# A minibinder on the strands and helices of a PIG-L deacetylase

Target, a bacterial PIG-L family deacetylase (possibly one domain of it): MFEALKGPEPDLIFTHTRHDLHQDHRLACELTWNTFRDHLILEYEIPKYDGDLGAPNVFVPLDSTLVEEKLRMVREAFPSQEGKHWFDEELFRSLMRLRGVESATRYAEAFTCRKLLMTV

Starting binder, 91 residues: QNLNLKNAVILFISPDDDDDDDGFTVISVRLKNGNIEIEVYEVTDDGVEKKKRFSPDDAVDKLLEYLKERGDPDVILSAPAALALLRKLSQ

Computed backbone of the complex, before any changes:
């Protein structure tokens, strides 16, 4: 299904975590891993009521400006989701704060890297 | 794996969030010497279709507007996690 995407020769691929409880998110992850054998794949988590957050191992520190930019993007993308208890800016800010604590920074985005090839 | 973010191709792969649920949205970001070009593909059992191309001027903002107009929240949820990084990388 994704074989045509190999033509651009991607250097980095982001997809959903393999442990996401949403079936479609897991399928995206599975197809990605089946297609891209020698590529750097980072898996991201989406906080939701299913409680499927894991233990990511790659951390990208975010300054406060970038944190606010991400929160704006989330708010603008989901105006119809306002009022849902699991979906608000406090949740996303708190997750970035938590991943910051885990990486000795104020805020971070976190990803799971299952395979990293390092050449020396 | 040697990642040169000045000259890199980055893919974001997420399922479509509409009721027919049989497709995937793929956002392809090309970084070339400070320029960012974004292509959006729809991927189904029938193949890959290029839906949009955004050239360097305001590419991230244009992508966000496109995703909002589609009303595809799962793509948007996965995209904001990485789009903040793209905006930082494109500076």

The site centers on the target strand containing L12, I13 and F14, which pairs with the binder's first strand through backbone hydrogen bonds. On one side, the binder's sheet covers a largely nonpolar patch that includes target F2, L5, L27 and L31. On the other, the binder's helices meet target Y44, M73, F78 and their neighbors.

All structures and binding effects here are computed, and none has been tested experimentally. Substitutions always refer to the binder. Each trial is compared with the working design, the best so far, which is initially the starting binder.

## The paired strand and the helices beside it

Trial 1 makes I10->V, at a first-strand position touching target L12 and F14. The interface is predicted to become neither stronger nor weaker. Valine reaches both residues, so isoleucine's extra carbon seems dispensable. The working design stays as it is.

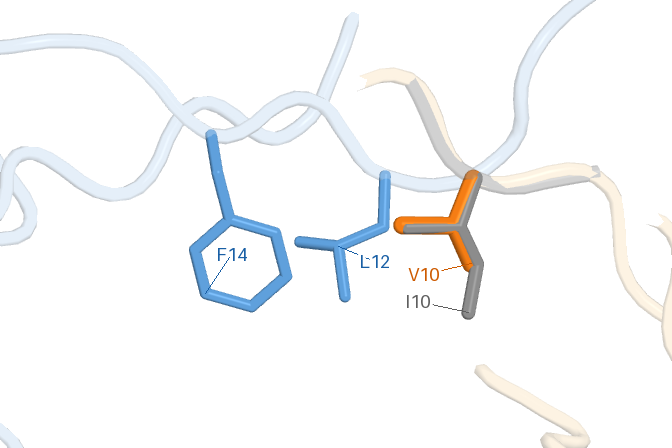
I10->V beside target L12 and F14, with the old side chain in gray, the new one in orange and target residues in blue. Here and below, any dashes link polar atoms that lie close in one sampled model; the description keeps to bonds found in a majority of the models.

Trial 2 combines I10->Y, D21->N and L85->I. Binder I10 touches target L12 and F14, D21 is in a loop without lasting target contact, and L85, in the second helix, meets target V60. This variant matches the working design in predicted binding and is set aside. Tyrosine loses target F14, asparagine remains out of contact, and isoleucine adds target L62. A small loss and gain may cancel.

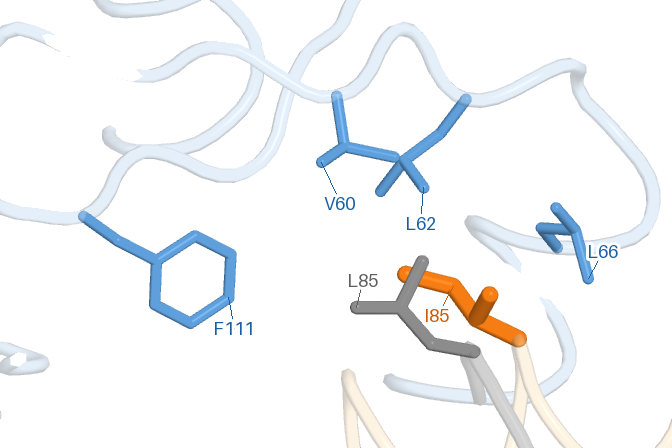
L85->I with target V60, L62, L66 and F111.

Trial 3 brings A8->S, L64->M and R87->V. Binder A8 lies against target D11, L64 in the first helix touches target M73, and R87 forms a salt bridge with target E69. The target is modeled as engaged equally well, and nothing carries forward. Serine and methionine keep the old contacts, while valine touches target E69 and M73. The salt bridge seems replaceable here, perhaps by this nonpolar contact.

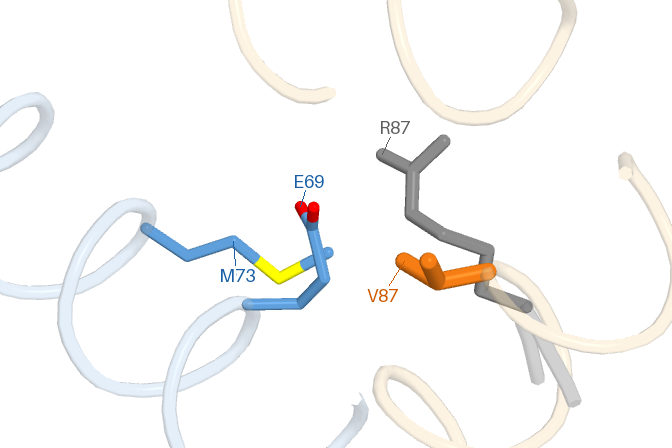
R87->V with target E69 and M73.

Trial 4 alters the paired strand with I10->V, F12->Y and I13->M. Binder I10 and F12 share target F14, while binder I13 reaches target F2, I13 and T32. These substitutions are predicted to reduce affinity and are dropped. Valine and tyrosine keep their partners. Methionine retains target F2 and gains F36, but loses I13, T32 and a backbone hydrogen bond to T15. Since I10->V alone is neutral, suspicion falls on the added hydroxyl or the flexible methionine.

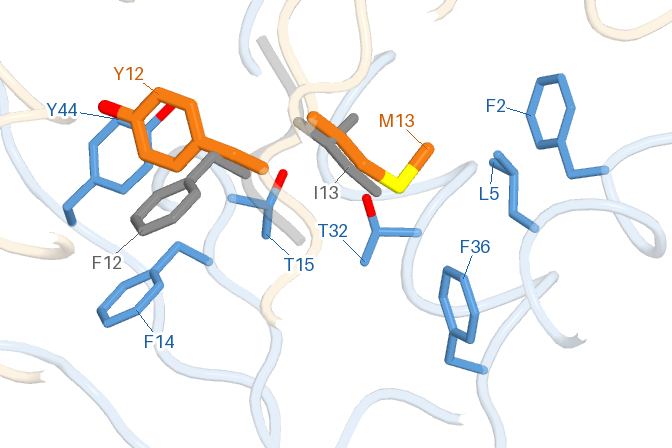
I13->M and F12->Y among target F2, F14, T15, T32 and F36.

Trial 5 makes I13->L, L77->F and A81->Y. Binder I13 sits against target F2, I13 and T32. In the second helix, L77 meets target I46, F78 and F92, and A81 only grazes the target. Predicted interface strength is unchanged, as is the working design. Leucine loses target I13 and T32 but preserves the backbone bonds. Phenylalanine adds target W86 and F87, and tyrosine rests on target E109, possibly offsetting that loss.

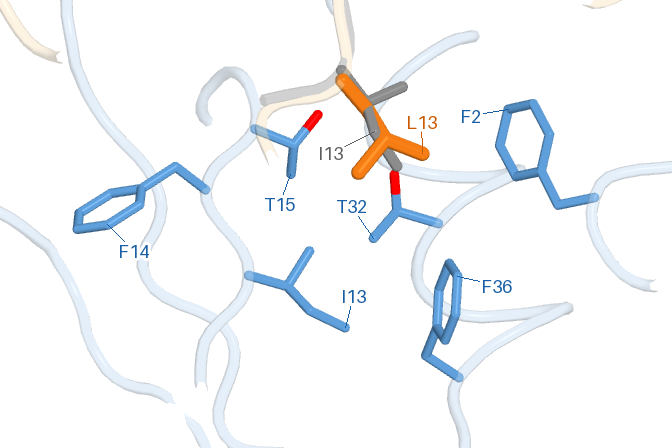
I13->L among target F2, I13, F14, T15, T32 and F36.

## The sheet face and the second helix

Trial 6 tests V26->L on the second strand, where valine touches target L5. The variant equals the working design in computed binding and is not kept. The longer leucine also reaches target F2, but binder L11 loses target I13, so contact may simply be redistributed.

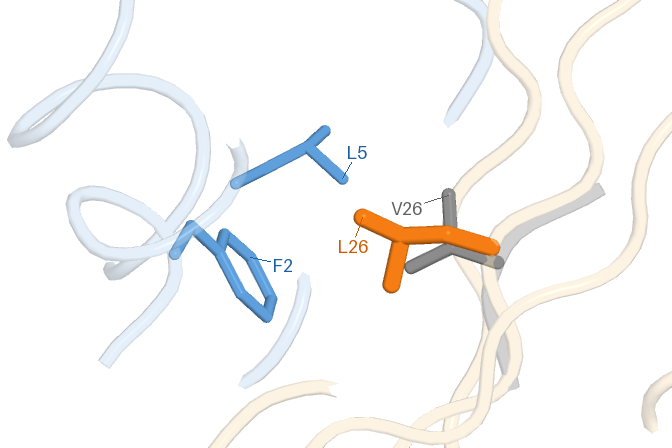
V26->L with target F2 and L5.

Trial 7 combines V48->R, V60->F and L83->F. Binder V48, on the fourth strand, touches target A4, while V60 skims target M73 and L83 rests on it. The target is predicted to be held about as well, so the working design stands. Arginine hydrogen-bonds to the backbone of target A4, F60 has no persistent target contact, and F83 keeps target M73. These positions appear to have room for larger side chains.

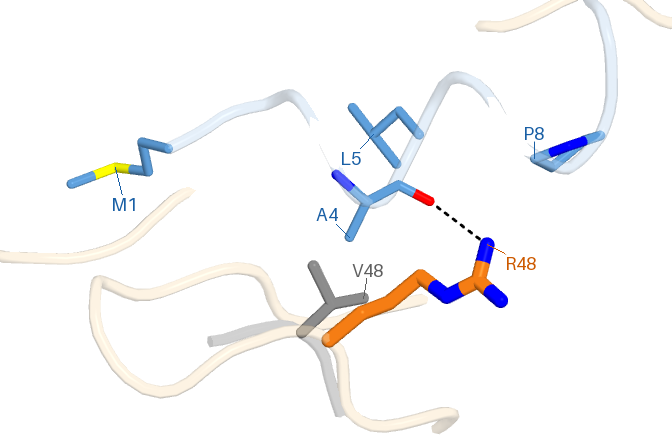
V48->R near target M1, A4, L5 and P8.

Trial 8 makes K88->M near the binder's C-terminus, where lysine touches target L66. This is not expected to alter affinity and is left out. Methionine finds no regular partner, suggesting that the lysine contact contributes little.

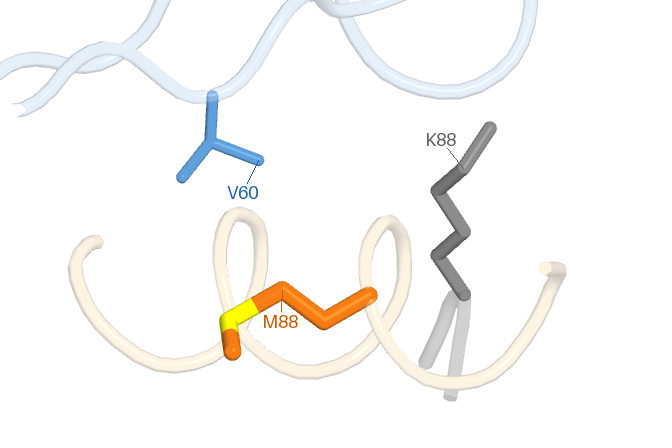
K88->M near target V60, with the old binder overlaid on the new pose.

Trial 9 tests P80->A in the second helix, where proline touches target M73. The modeled interface is neither stronger nor weaker, and proline stays. Alanine keeps target M73 and adds K70. Although alanine generally suits helices better than proline, either seems to fit here.

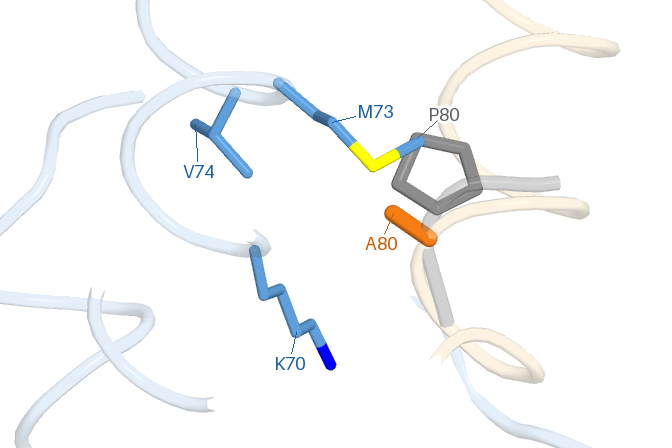
P80->A with target K70, M73 and V74.

Trial 10 joins L11->Y, P80->A and K88->R. Binder L11, in the paired strand, touches target P10, I13 and F36, while P80 meets target M73 and K88 meets target L66. This variant outperforms the working design in predicted binding and replaces it, carrying all three substitutions forward. Tyrosine keeps leucine's partners and extends to target L5, alanine adds target K70, and arginine hydrogen-bonds to the backbone of target P61. Binder V9 also gains target P8 and E9. Because P80->A alone is neutral, the broad aromatic ring or the new hydrogen bond may be responsible, though neither is isolated.

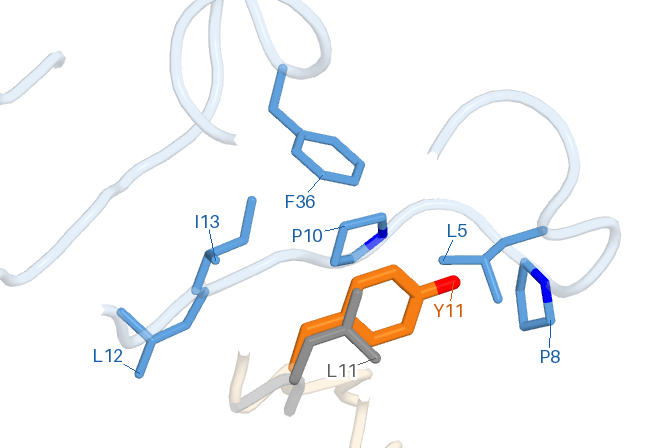
L11->Y among target L5, P8, P10, L12, I13 and F36.

Trial 11 makes S78->A, A81->I and L85->V along the second helix. In the current working design, S78 hydrogen-bonds to target Y44, A81 touches that same tyrosine, and L85 meets target F14. Computed engagement of the target is about the same, and the set is not adopted. Alanine gives up the hydrogen bond, isoleucine adds target F111, and valine shifts to target E109 and F111. The added packing may compensate for the missing bond.

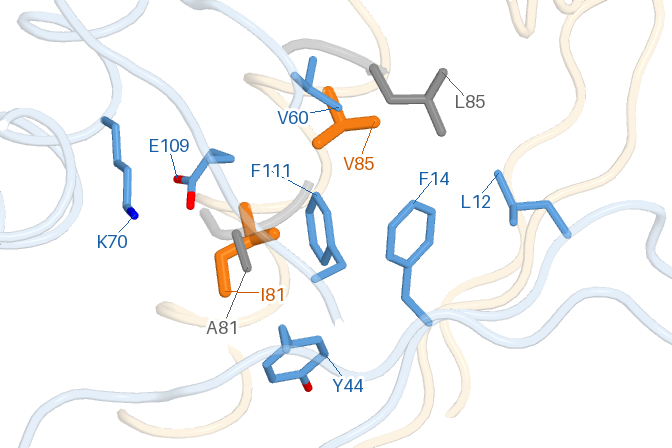
A81->I and L85->V near target F14, Y44, E109 and F111.

Trial 12 combines I13->M, L64->F and L83->K. Binder I13 contacts target F2, I13 and T32, L64 touches target M73, and L83 lies along target E69, K70 and M73. The set is predicted to reduce affinity sharply and is discarded. Methionine again loses target T32 and the backbone bond to T15, although it gains one to Y44. Phenylalanine keeps target M73. Lysine forms a salt bridge with target E69 but approaches the like charge of R72. Repulsion and a poor methionine fit are both plausible causes.

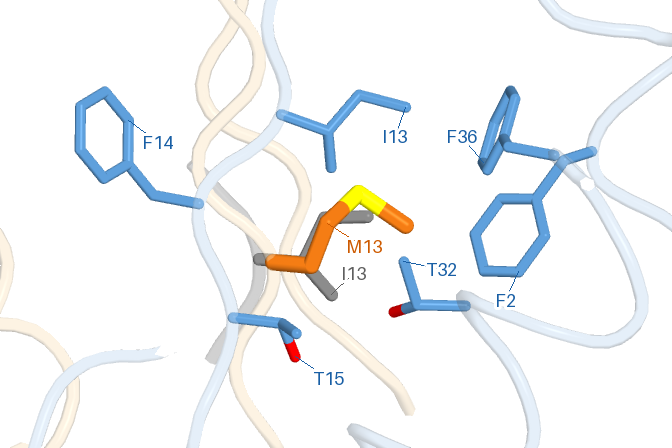
I13->M among target F2, I13, F14, T15, T32 and F36.

## Around the target's N-terminal helix

Trial 13 tests F24->S on the second strand, where the ring lies among target M1, F2, L27, A28 and L31. The interface is predicted to weaken, so phenylalanine stays. Serine retains only target F2. A small polar side chain probably leaves this hydrophobic patch poorly covered.

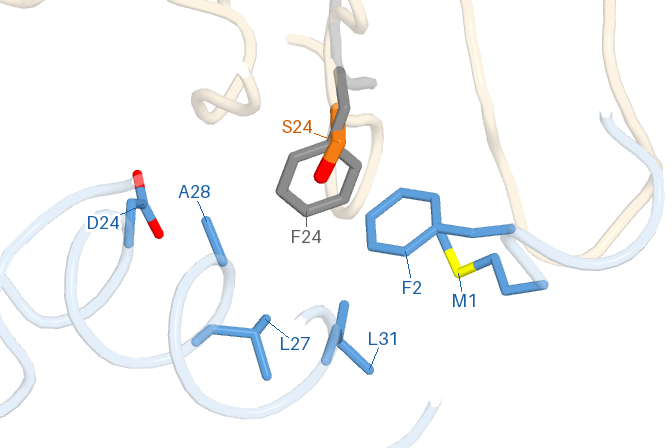
F24->S among target M1, F2, D24, L27, A28 and L31.

Trial 14 brings A8->L, V48->Y and I76->G. Binder A8 grazes target D11, V48 touches target A4 and L5, and I76, in the second helix, meets target M73 and A77. The variant underperforms the working design in modeled binding and is dropped. Leucine rests on target D11 and tyrosine keeps valine's partners, but glycine loses both of isoleucine's. Binder K68 also loses its salt bridge to target E76. Glycine, which removes packing and tends to destabilize helices, is the likeliest cause, though it is not tested alone.

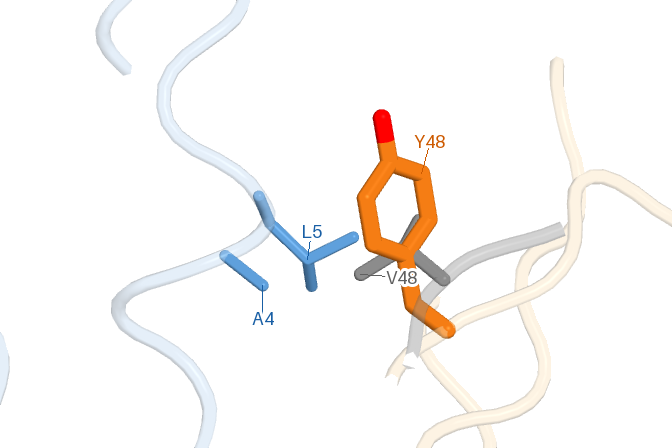
V48->Y with target A4 and L5.

Trial 15 makes F24->P, again at the ring spanning target M1, F2, L27, A28 and L31. The target is predicted to be engaged less well, and the substitution is not kept. Proline touches only target L31 and lacks the backbone NH that strands use for pairing. As with serine, lost coverage of the patch is the simplest explanation.

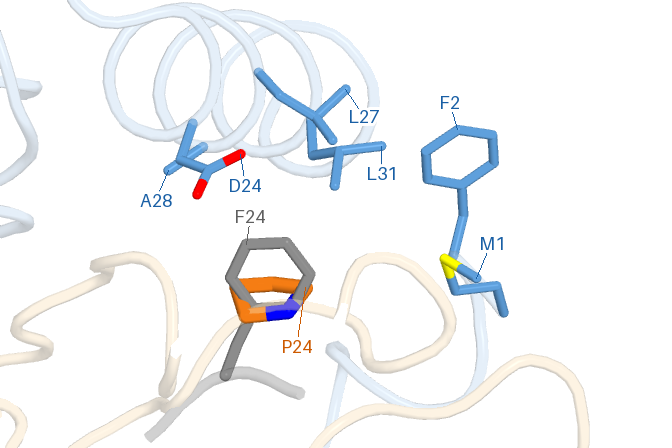
F24->P among target M1, F2, D24, L27, A28 and L31.

Trial 16 combines I10->L, V43->Y and A81->M. Binder I10 touches target L12 and F14, V43 on the third strand meets target M1, F2 and L5, and A81 touches target Y44. Together they are expected to lower affinity, and none is kept. Leucine loses target F14, tyrosine loses target M1, and methionine adds target F111. Binder V26 and V48 both lose target L5, hinting that tyrosine crowds the sheet away from the helix, but the causes cannot be separated.

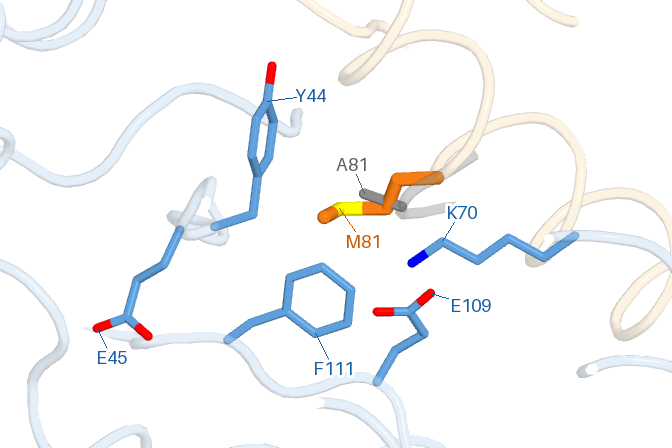
A81->M near target Y44, E45, K70, E109 and F111.

## Along the target's sheet

Trial 17 tests A81->N, where alanine touches target Y44. Interface strength is predicted to hold steady, and alanine remains. Asparagine keeps that contact without adding a hydrogen bond, suggesting that the position tolerates polarity but gains nothing from it.

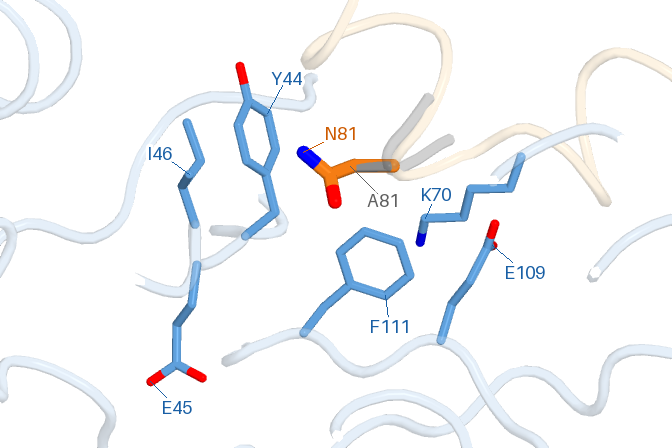
A81->N near target Y44, E45, I46, K70, E109 and F111.

Trial 18 makes F12->V in the paired strand, where phenylalanine lies against target F14. This variant surpasses the working design in predicted binding and takes its place. Valine still touches target F14. Binder I13 gains a backbone hydrogen bond to target Y44, and L77 adds target V74 and A77. A compact, beta-branched side chain favors strands and may let the surrounding surfaces settle closer than an aromatic ring allows.

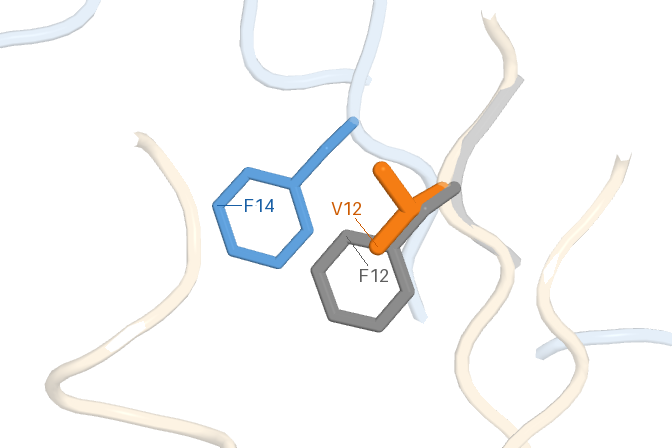
F12->V against target F14.

Trial 19 combines Y11->L, F24->W and A84->W. Binder Y11 touches target L5, P10, I13 and F36, F24 covers target M1, F2, L27, A28 and L31, and A84 only brushes target V60, L62 and L66. The target is predicted to be engaged far less well, and the working design is retained. Leucine loses target L5, while binder V9 loses target P8 and E9, undoing gains from trial 10. W24 loses target M1, and W84 presses on target L62 and L66. The missing tyrosine, either bulky tryptophan or their combination could explain the drop.

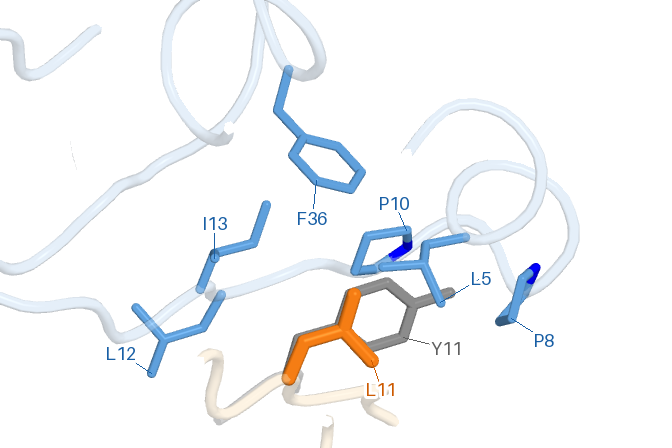
Y11->L among target L5, P8, P10, L12, I13 and F36.

## The complete interface

The best design overall comes from trial 18 and carries L11->Y, F12->V, P80->A and K88->R. It is predicted to bind better than the starting binder, with a confidently modeled interface.

Final sequence: QNLNLKNAVIYVISPDDDDDDDGFTVISVRLKNGNIEIEVYEVTDDGVEKKKRFSPDDAVDKLLEYLKERGDPDVILSAAAALALLRRLSQ

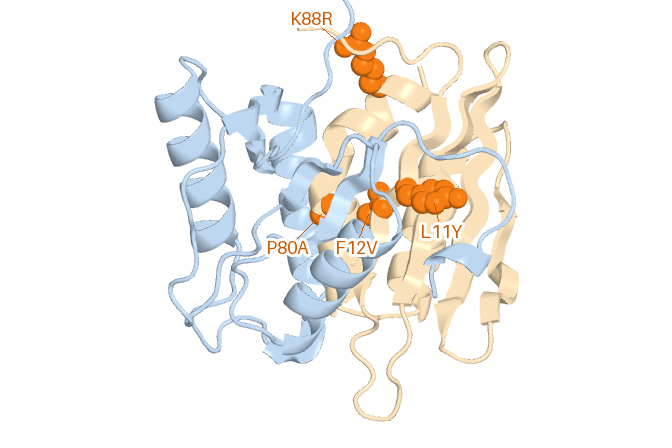
The final complex, with the target in pale blue, the binder in pale orange and side chains that differ from the start as orange spheres.

The predictions favor a binder strand, positions 9 to 13, paired with the target backbone from D11 to T15. They favor compact valine at binder position 12 against target F14, and phenylalanine at 24 over target F2, L27, A28 and L31. Both preferences rest on single substitutions. Combined trials also support tyrosine at 11 reaching target L5, branched aliphatic residues at 13, and valine at 43.

On the helical side, the best model uses nonpolar side chains at binder positions 76, 77 and 83 against the target surface around M73, A77 and F78. Binder positions 80 and 81 tolerate some variation, and extra contacts or salt bridges do not reliably improve predicted binding.

The predictions argue most directly against serine or proline at binder position 24. Methionine at 13, tyrosine at 12 or 43, glycine at 76, lysine at 83 and tryptophan at 24 or 84 also warrant caution, though each appears only alongside other substitutions.